Q: The target is an EthD domain-containing protein from Fonsecaea: MVVRYYICLKKREDVTLEYFYHYYEHVHGKMFLDEVPEAKENLIKYEQHHLKESRKAREMAVAAGRKITCDYDAMSVMTVATMDNLLKIMTSKPMLEKVLPDNDVYVGSMETFIVDESDKKTLFSSQ

The starting antibody Fv, numbered sequentially along each chain: VH: QVQLQQSGAELARPGASVKLSCKASGYTLTNIVINWVKQRTGQGLEWIGEIYLRNLVSYYNEKFKGKATLTADKSSSTAYMQLSSLTSEDSAVYFCTRGDIFTKDSLEPFAYWGQGTLVTVSA VL: QAVVTQESALTTSPGETVTLTCRSSTGAITTDNVVNWVQEKPDHLFTGLIGGISNRIPGVPARFSGSLIGDKAALTITGAQTEDEAIYFCALLHDGNWVFGGGTKLTVL

A: All structures and binding outcomes here are computed predictions, not laboratory measurements.

Q: Suppose the first trial swaps Y to F at VH position 52. Is that an upgrade for binding?

A: No, a predicted downgrade. The tyrosine hydrogen-bonds to target Y19 and packs against Y23 and V27. Phenylalanine keeps the ring, yet the complex cannot be placed reliably, suggesting that the hydroxyl matters.

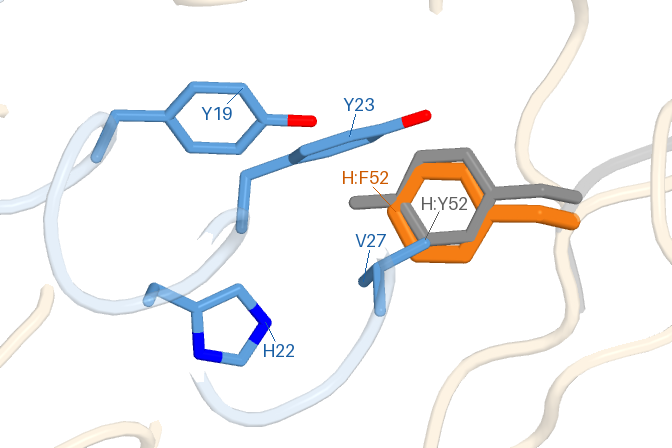
VH Y to F at position 52 near target Y19, Y23 and V27, with the old side chain gray, the new orange and target residues blue. In every panel, a dashed line is a polar contact in that particular model; the description keeps to bonds found in a majority of the models.

Q: Does L to N at VH position 107, in CDR-H3, give the target a stronger partner?

A: Yes, a stronger one is predicted, and it becomes the running best. Leucine only rests against target T16, whereas asparagine hydrogen-bonds to it. An amide probably suits that polar residue better.

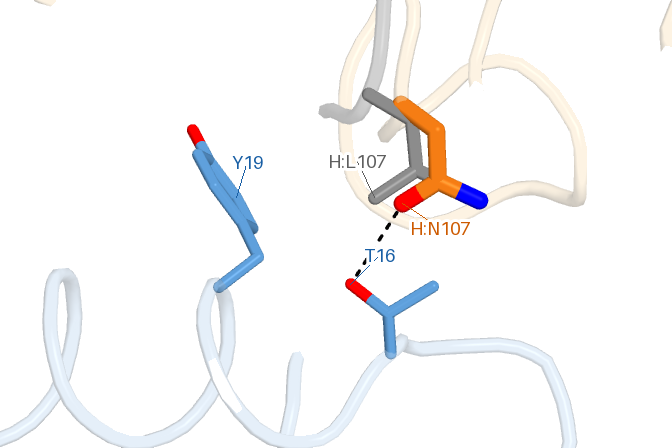
VH L to N at position 107, near target T16 and Y19.

Q: Do VH mutations Y to I at position 52, F to Y at 102, T to L at 103 and S to M at 106 weaken binding?

A: Yes, greatly, by prediction. No dependable pose emerges. Previously VH F102 lay against target Y23, V105 and Y106, while VH T103 and S106 only grazed the surface. Losing VH Y52 may contribute, but no mutation is isolated.

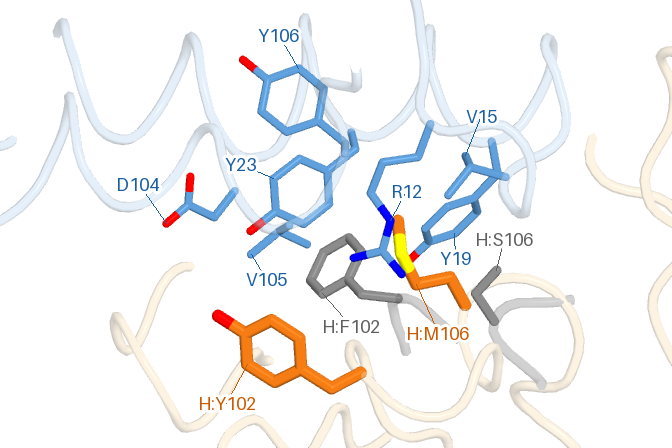
VH F to Y at position 102 and S to M at 106, near target Y19, Y23 and Y106.

Q: Are VH Y to T at position 52, I to V at 101, F to R at 102 and N to E at 107 together a gain or a loss?

A: Seemingly a large loss, with no trustworthy modelled pose. The variant removes aromatic rings facing target Y23 and puts a charge where VH N107 bonded to target T16. Either could hurt.

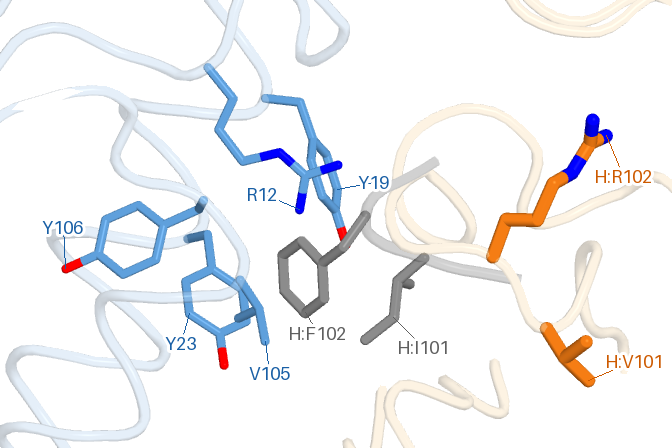
VH F to R at position 102 and I to V at 101, overlaid on the earlier pose near target Y19 and Y23.

Q: Would VH Y to W at position 52, N to R at 55, F to L at 102 and S to R at 106 be an upgrade?

A: No, a steep predicted downgrade, leaving the pose uncertain. VH N55 had hydrogen-bonded to target Y23 and D102. Larger residues there and at VH 52 might crowd the site, though the blame cannot be divided.

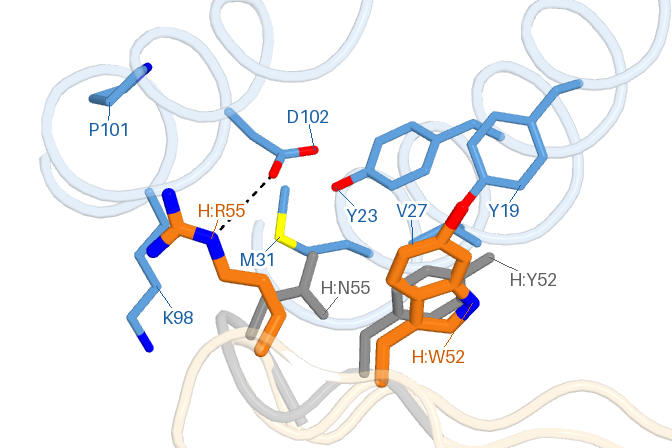
VH Y to W at position 52 and N to R at 55, near target Y19, Y23 and D102.

Q: Does Y to V at VH position 59, in CDR-H2, make a stronger partner?

A: Yes, in the prediction, and it is the new running best. Tyrosine packed against target H22 and H26 and hydrogen-bonded to H26; valine retains only the H26 packing. VL D95 also nears the like-charged target E25. These contacts do not explain the gain.

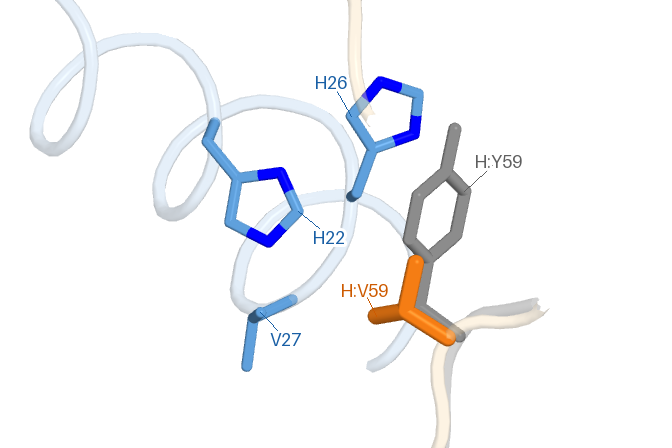
VH Y to V at position 59, near target H22, H26 and V27.

Q: Does T to S at VH position 28 weaken binding?

A: No, predicted binding is essentially unchanged, and the running best stays. Neither residue makes lasting target contact from this CDR-H1 position.

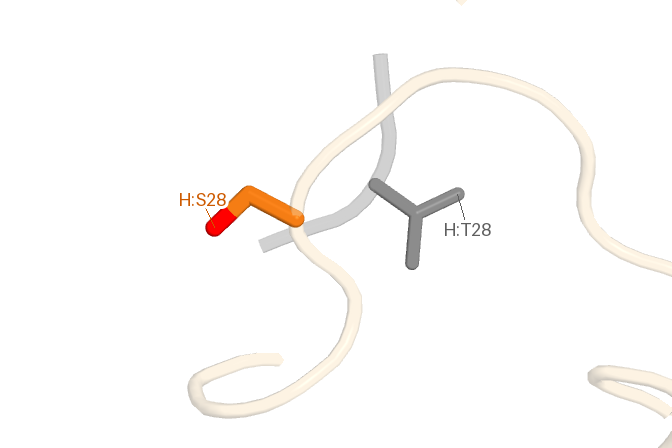
VH T to S at position 28, with no target residue close enough to draw.

Q: Is V to I at VL position 34, in CDR-L1, a gain or a loss?

A: A predicted loss. Valine touches target T16 and Y19, isoleucine only Y19. Elsewhere, VH R54 loses its bonds to target P101 and D102, and VL D32 leaves target L17. The added bulk may shift the fit.

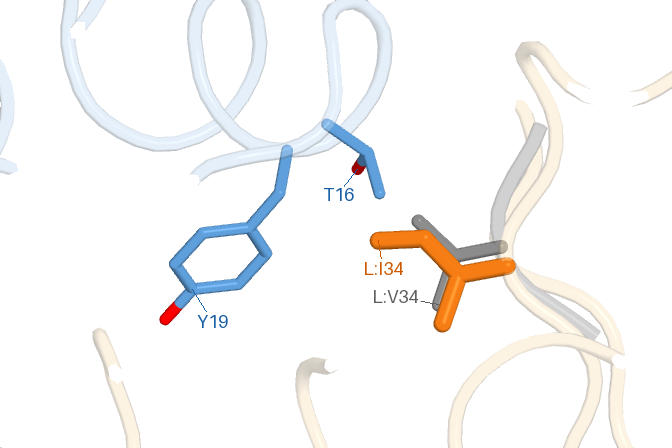
VL V to I at position 34, near target T16 and Y19.

Q: Suppose we combine VH N to F at position 31 and F to D at 102 with VL D to F at 32 and G to H at 96. An upgrade?

A: No, a computed downgrade, despite new contacts. VH F31 settles against target V105, VL F32 reaches target Y21 and K52, and VL H96 hydrogen-bonds to target H22, E25 and H26. However, VH D102 abandons the phenylalanine's packing on target Y23 and V105. A charge may suit that hydrophobic patch poorly, but it is not tested alone.

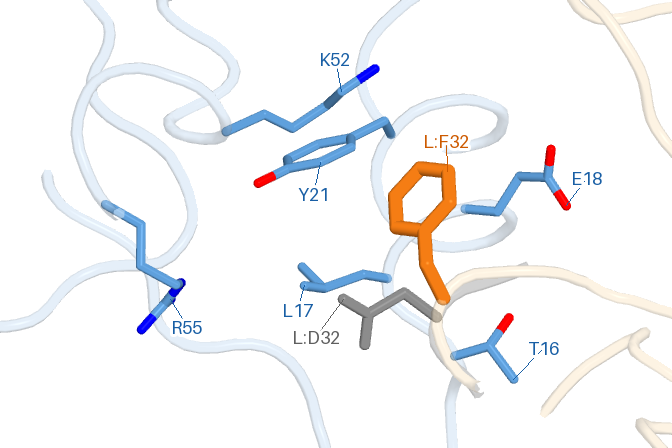
VL D to F at position 32, near target L17, E18, Y21 and K52.

Q: Does VH Y to I at position 52, with VL D to Y at 32, N to Y at 33 and L to F at 93, yield a stronger partner?

A: No, a far weaker one is predicted, with no convincing pose. VL D32 had a backbone bond to target E18, and VL L93 lay against target Y19 and H22. Bulky rings might disturb both, but VH Y52 is also gone.

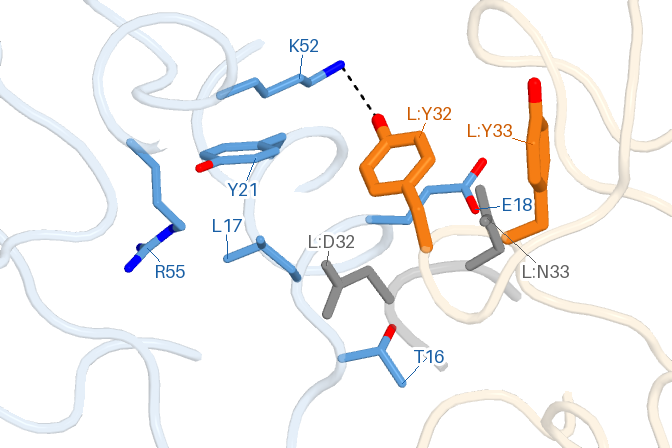
VL D to Y at position 32 and N to Y at 33, near target T16, L17 and E18.

Q: Do VH Y to A at position 52, N to H at 55 and I to M at 101, plus VL L to N at 93, weaken binding?

A: Yes, sharply, in a prediction that finds no reliable arrangement. VH Y52, VH I101 and VL L93 all packed against target Y19, so changing them together plausibly dismantles its surroundings.

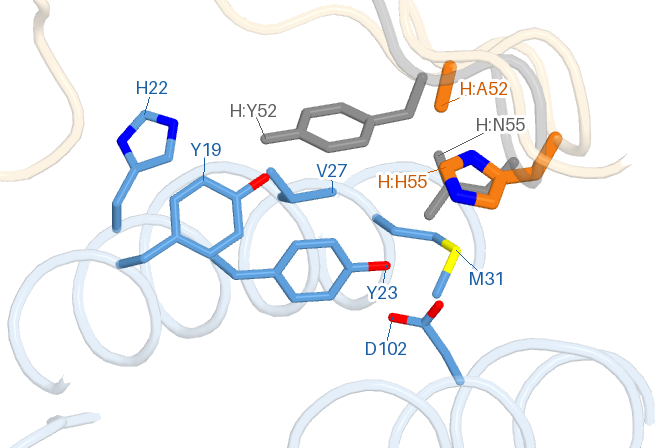
VH N to H at position 55 and Y to A at 52, overlaid on the earlier pose near target Y19, Y23 and D102.

Q: Is K to R at VH position 104 a gain or a loss?

A: Seemingly neither; the prediction is a wash. Both positive side chains merely brush target D14. Hydrogen bonds from VH R54 and N55 to target P101 and D102 drop out without evident cost.

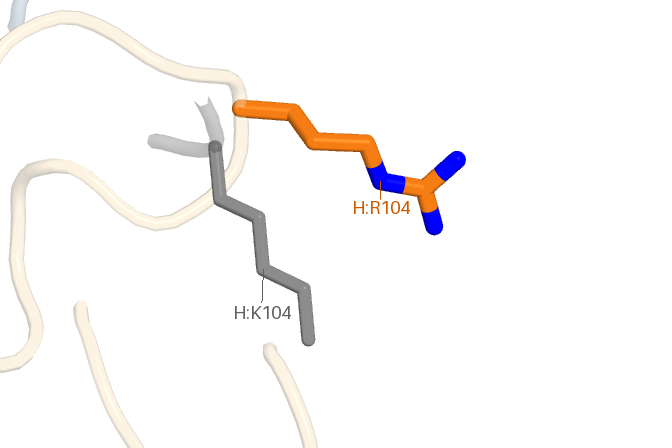
VH K to R at position 104, with no target residue close enough to draw.

Q: Would R to D at VH position 54 be an upgrade?

A: No, a large predicted downgrade. Arginine forms a salt bridge with target D102, bonds to the P101 backbone and packs against V105. Aspartate keeps none of this, probably being too short and repelled by target D102.

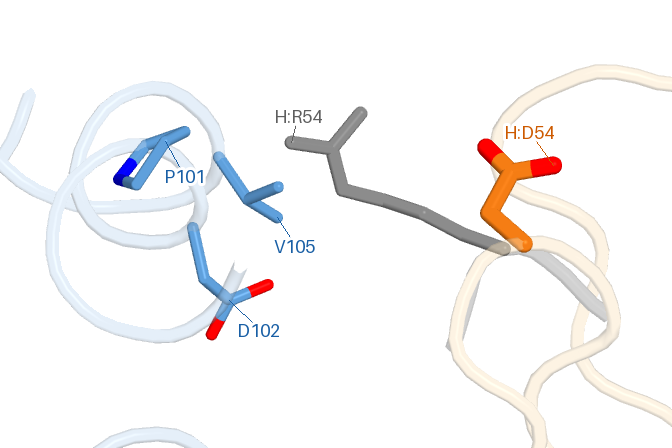
VH R to D at position 54, near target P101, D102 and V105.

Q: Does N to Y at VH position 55 give a stronger partner?

A: No, a much weaker one is expected. Tyrosine touches target M31 and D102 but loses asparagine's hydrogen bonds to Y23 and D102. Neighbouring VH R54 also loses hold of target P101 and V105, suggesting the ring is too bulky.

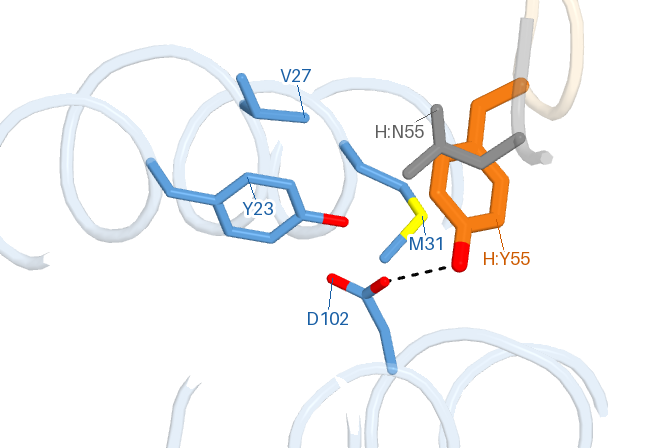
VH N to Y at position 55, near target Y23, M31 and D102.

Q: Do VH T to S at position 28 and V to I at 57, with VL N to S at 33 and W to F at 98, weaken binding?

A: No, predicted binding strengthens, and all four mutations enter the running best. VH I57 adds target K30 to valine's contacts with V27 and M31, and VL V34 gains target E18. VL S33 only skims the target, while VH S28 and VL F98 make no steady contact. Isoleucine's extra reach may help, but no trial isolates it.

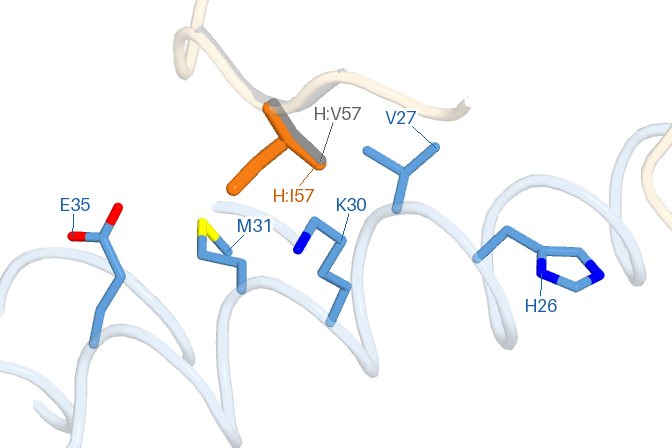
VH V to I at position 57, near target V27, K30 and M31.

Q: Is F to G at VH position 102 a gain or a loss?

A: Neither, by prediction, so the running best stands. Glycine gives up packing on target V15, Y19, Y23, V105 and Y106, but its backbone bonds to R12. VH I101 now covers target Y23 and V105, perhaps compensating.

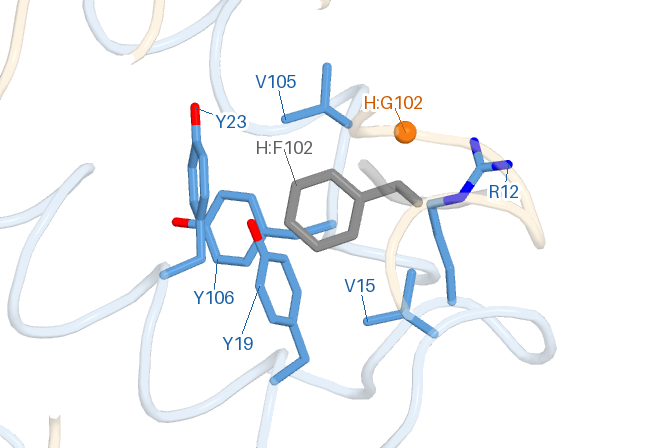
VH F to G at position 102, near target R12, Y23, V105 and Y106.

Q: Would I to L at VH position 101 be an upgrade?

A: No, more of a wash in the prediction. Leucine trades isoleucine's contact with target Y19 for Y23 and V105, apparently an even hydrophobic exchange.

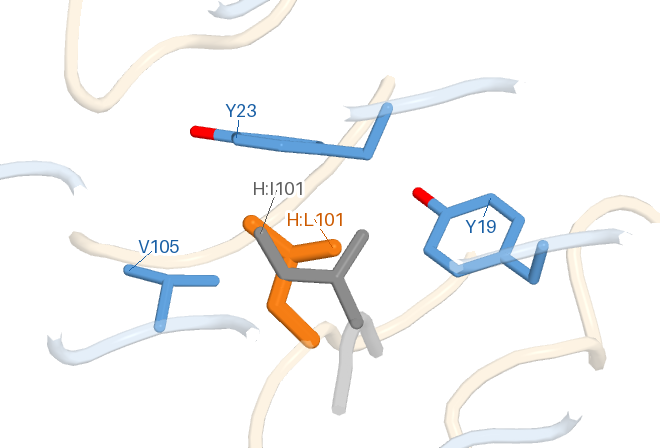
VH I to L at position 101, near target Y19, Y23 and V105.

Q: Which design is best overall?

A: The one carrying VH S28, I57, V59 and N107 with VL S33 and F98. Its predicted binding far exceeds the starting design's, though the modelled interface is only moderately confident.

Its sequence: VH: QVQLQQSGAELARPGASVKLSCKASGYSLTNIVINWVKQRTGQGLEWIGEIYLRNLISVYNEKFKGKATLTADKSSSTAYMQLSSLTSEDSAVYFCTRGDIFTKDSNEPFAYWGQGTLVTVSA VL: QAVVTQESALTTSPGETVTLTCRSSTGAITTDSVVNWVQEKPDHLFTGLIGGISNRIPGVPARFSGSLIGDKAALTITGAQTEDEAIYFCALLHDGNFVFGGGTKLTVL

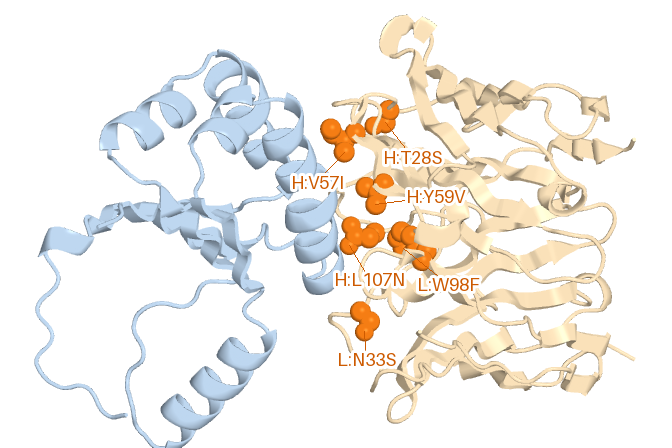
The final complex, with the target pale blue, the binder pale orange and side chains differing from the start as orange spheres.

Q: What does this target want from a binder?

A: The predictions favor a CDR-H2 fitted to the helical surface around target Y19, Y23 and D102: tyrosine at VH 52, positively charged arginine at 54 and compact, polar asparagine at 55. They also favor valine at VH 59 beside target H26, a hydrogen-bonding amide at VH 107 for target T16 and, less certainly, isoleucine at VH 57. VH I101, VL V34 and VL L93 supply hydrophobic packing around target Y19, while VH 102 tolerates even glycine.

They disfavor replacing VH Y52, a negative charge at VH 54, a bulky ring at VH 55 and enlarging VL V34. Extra contacts alone do not ensure better predicted binding.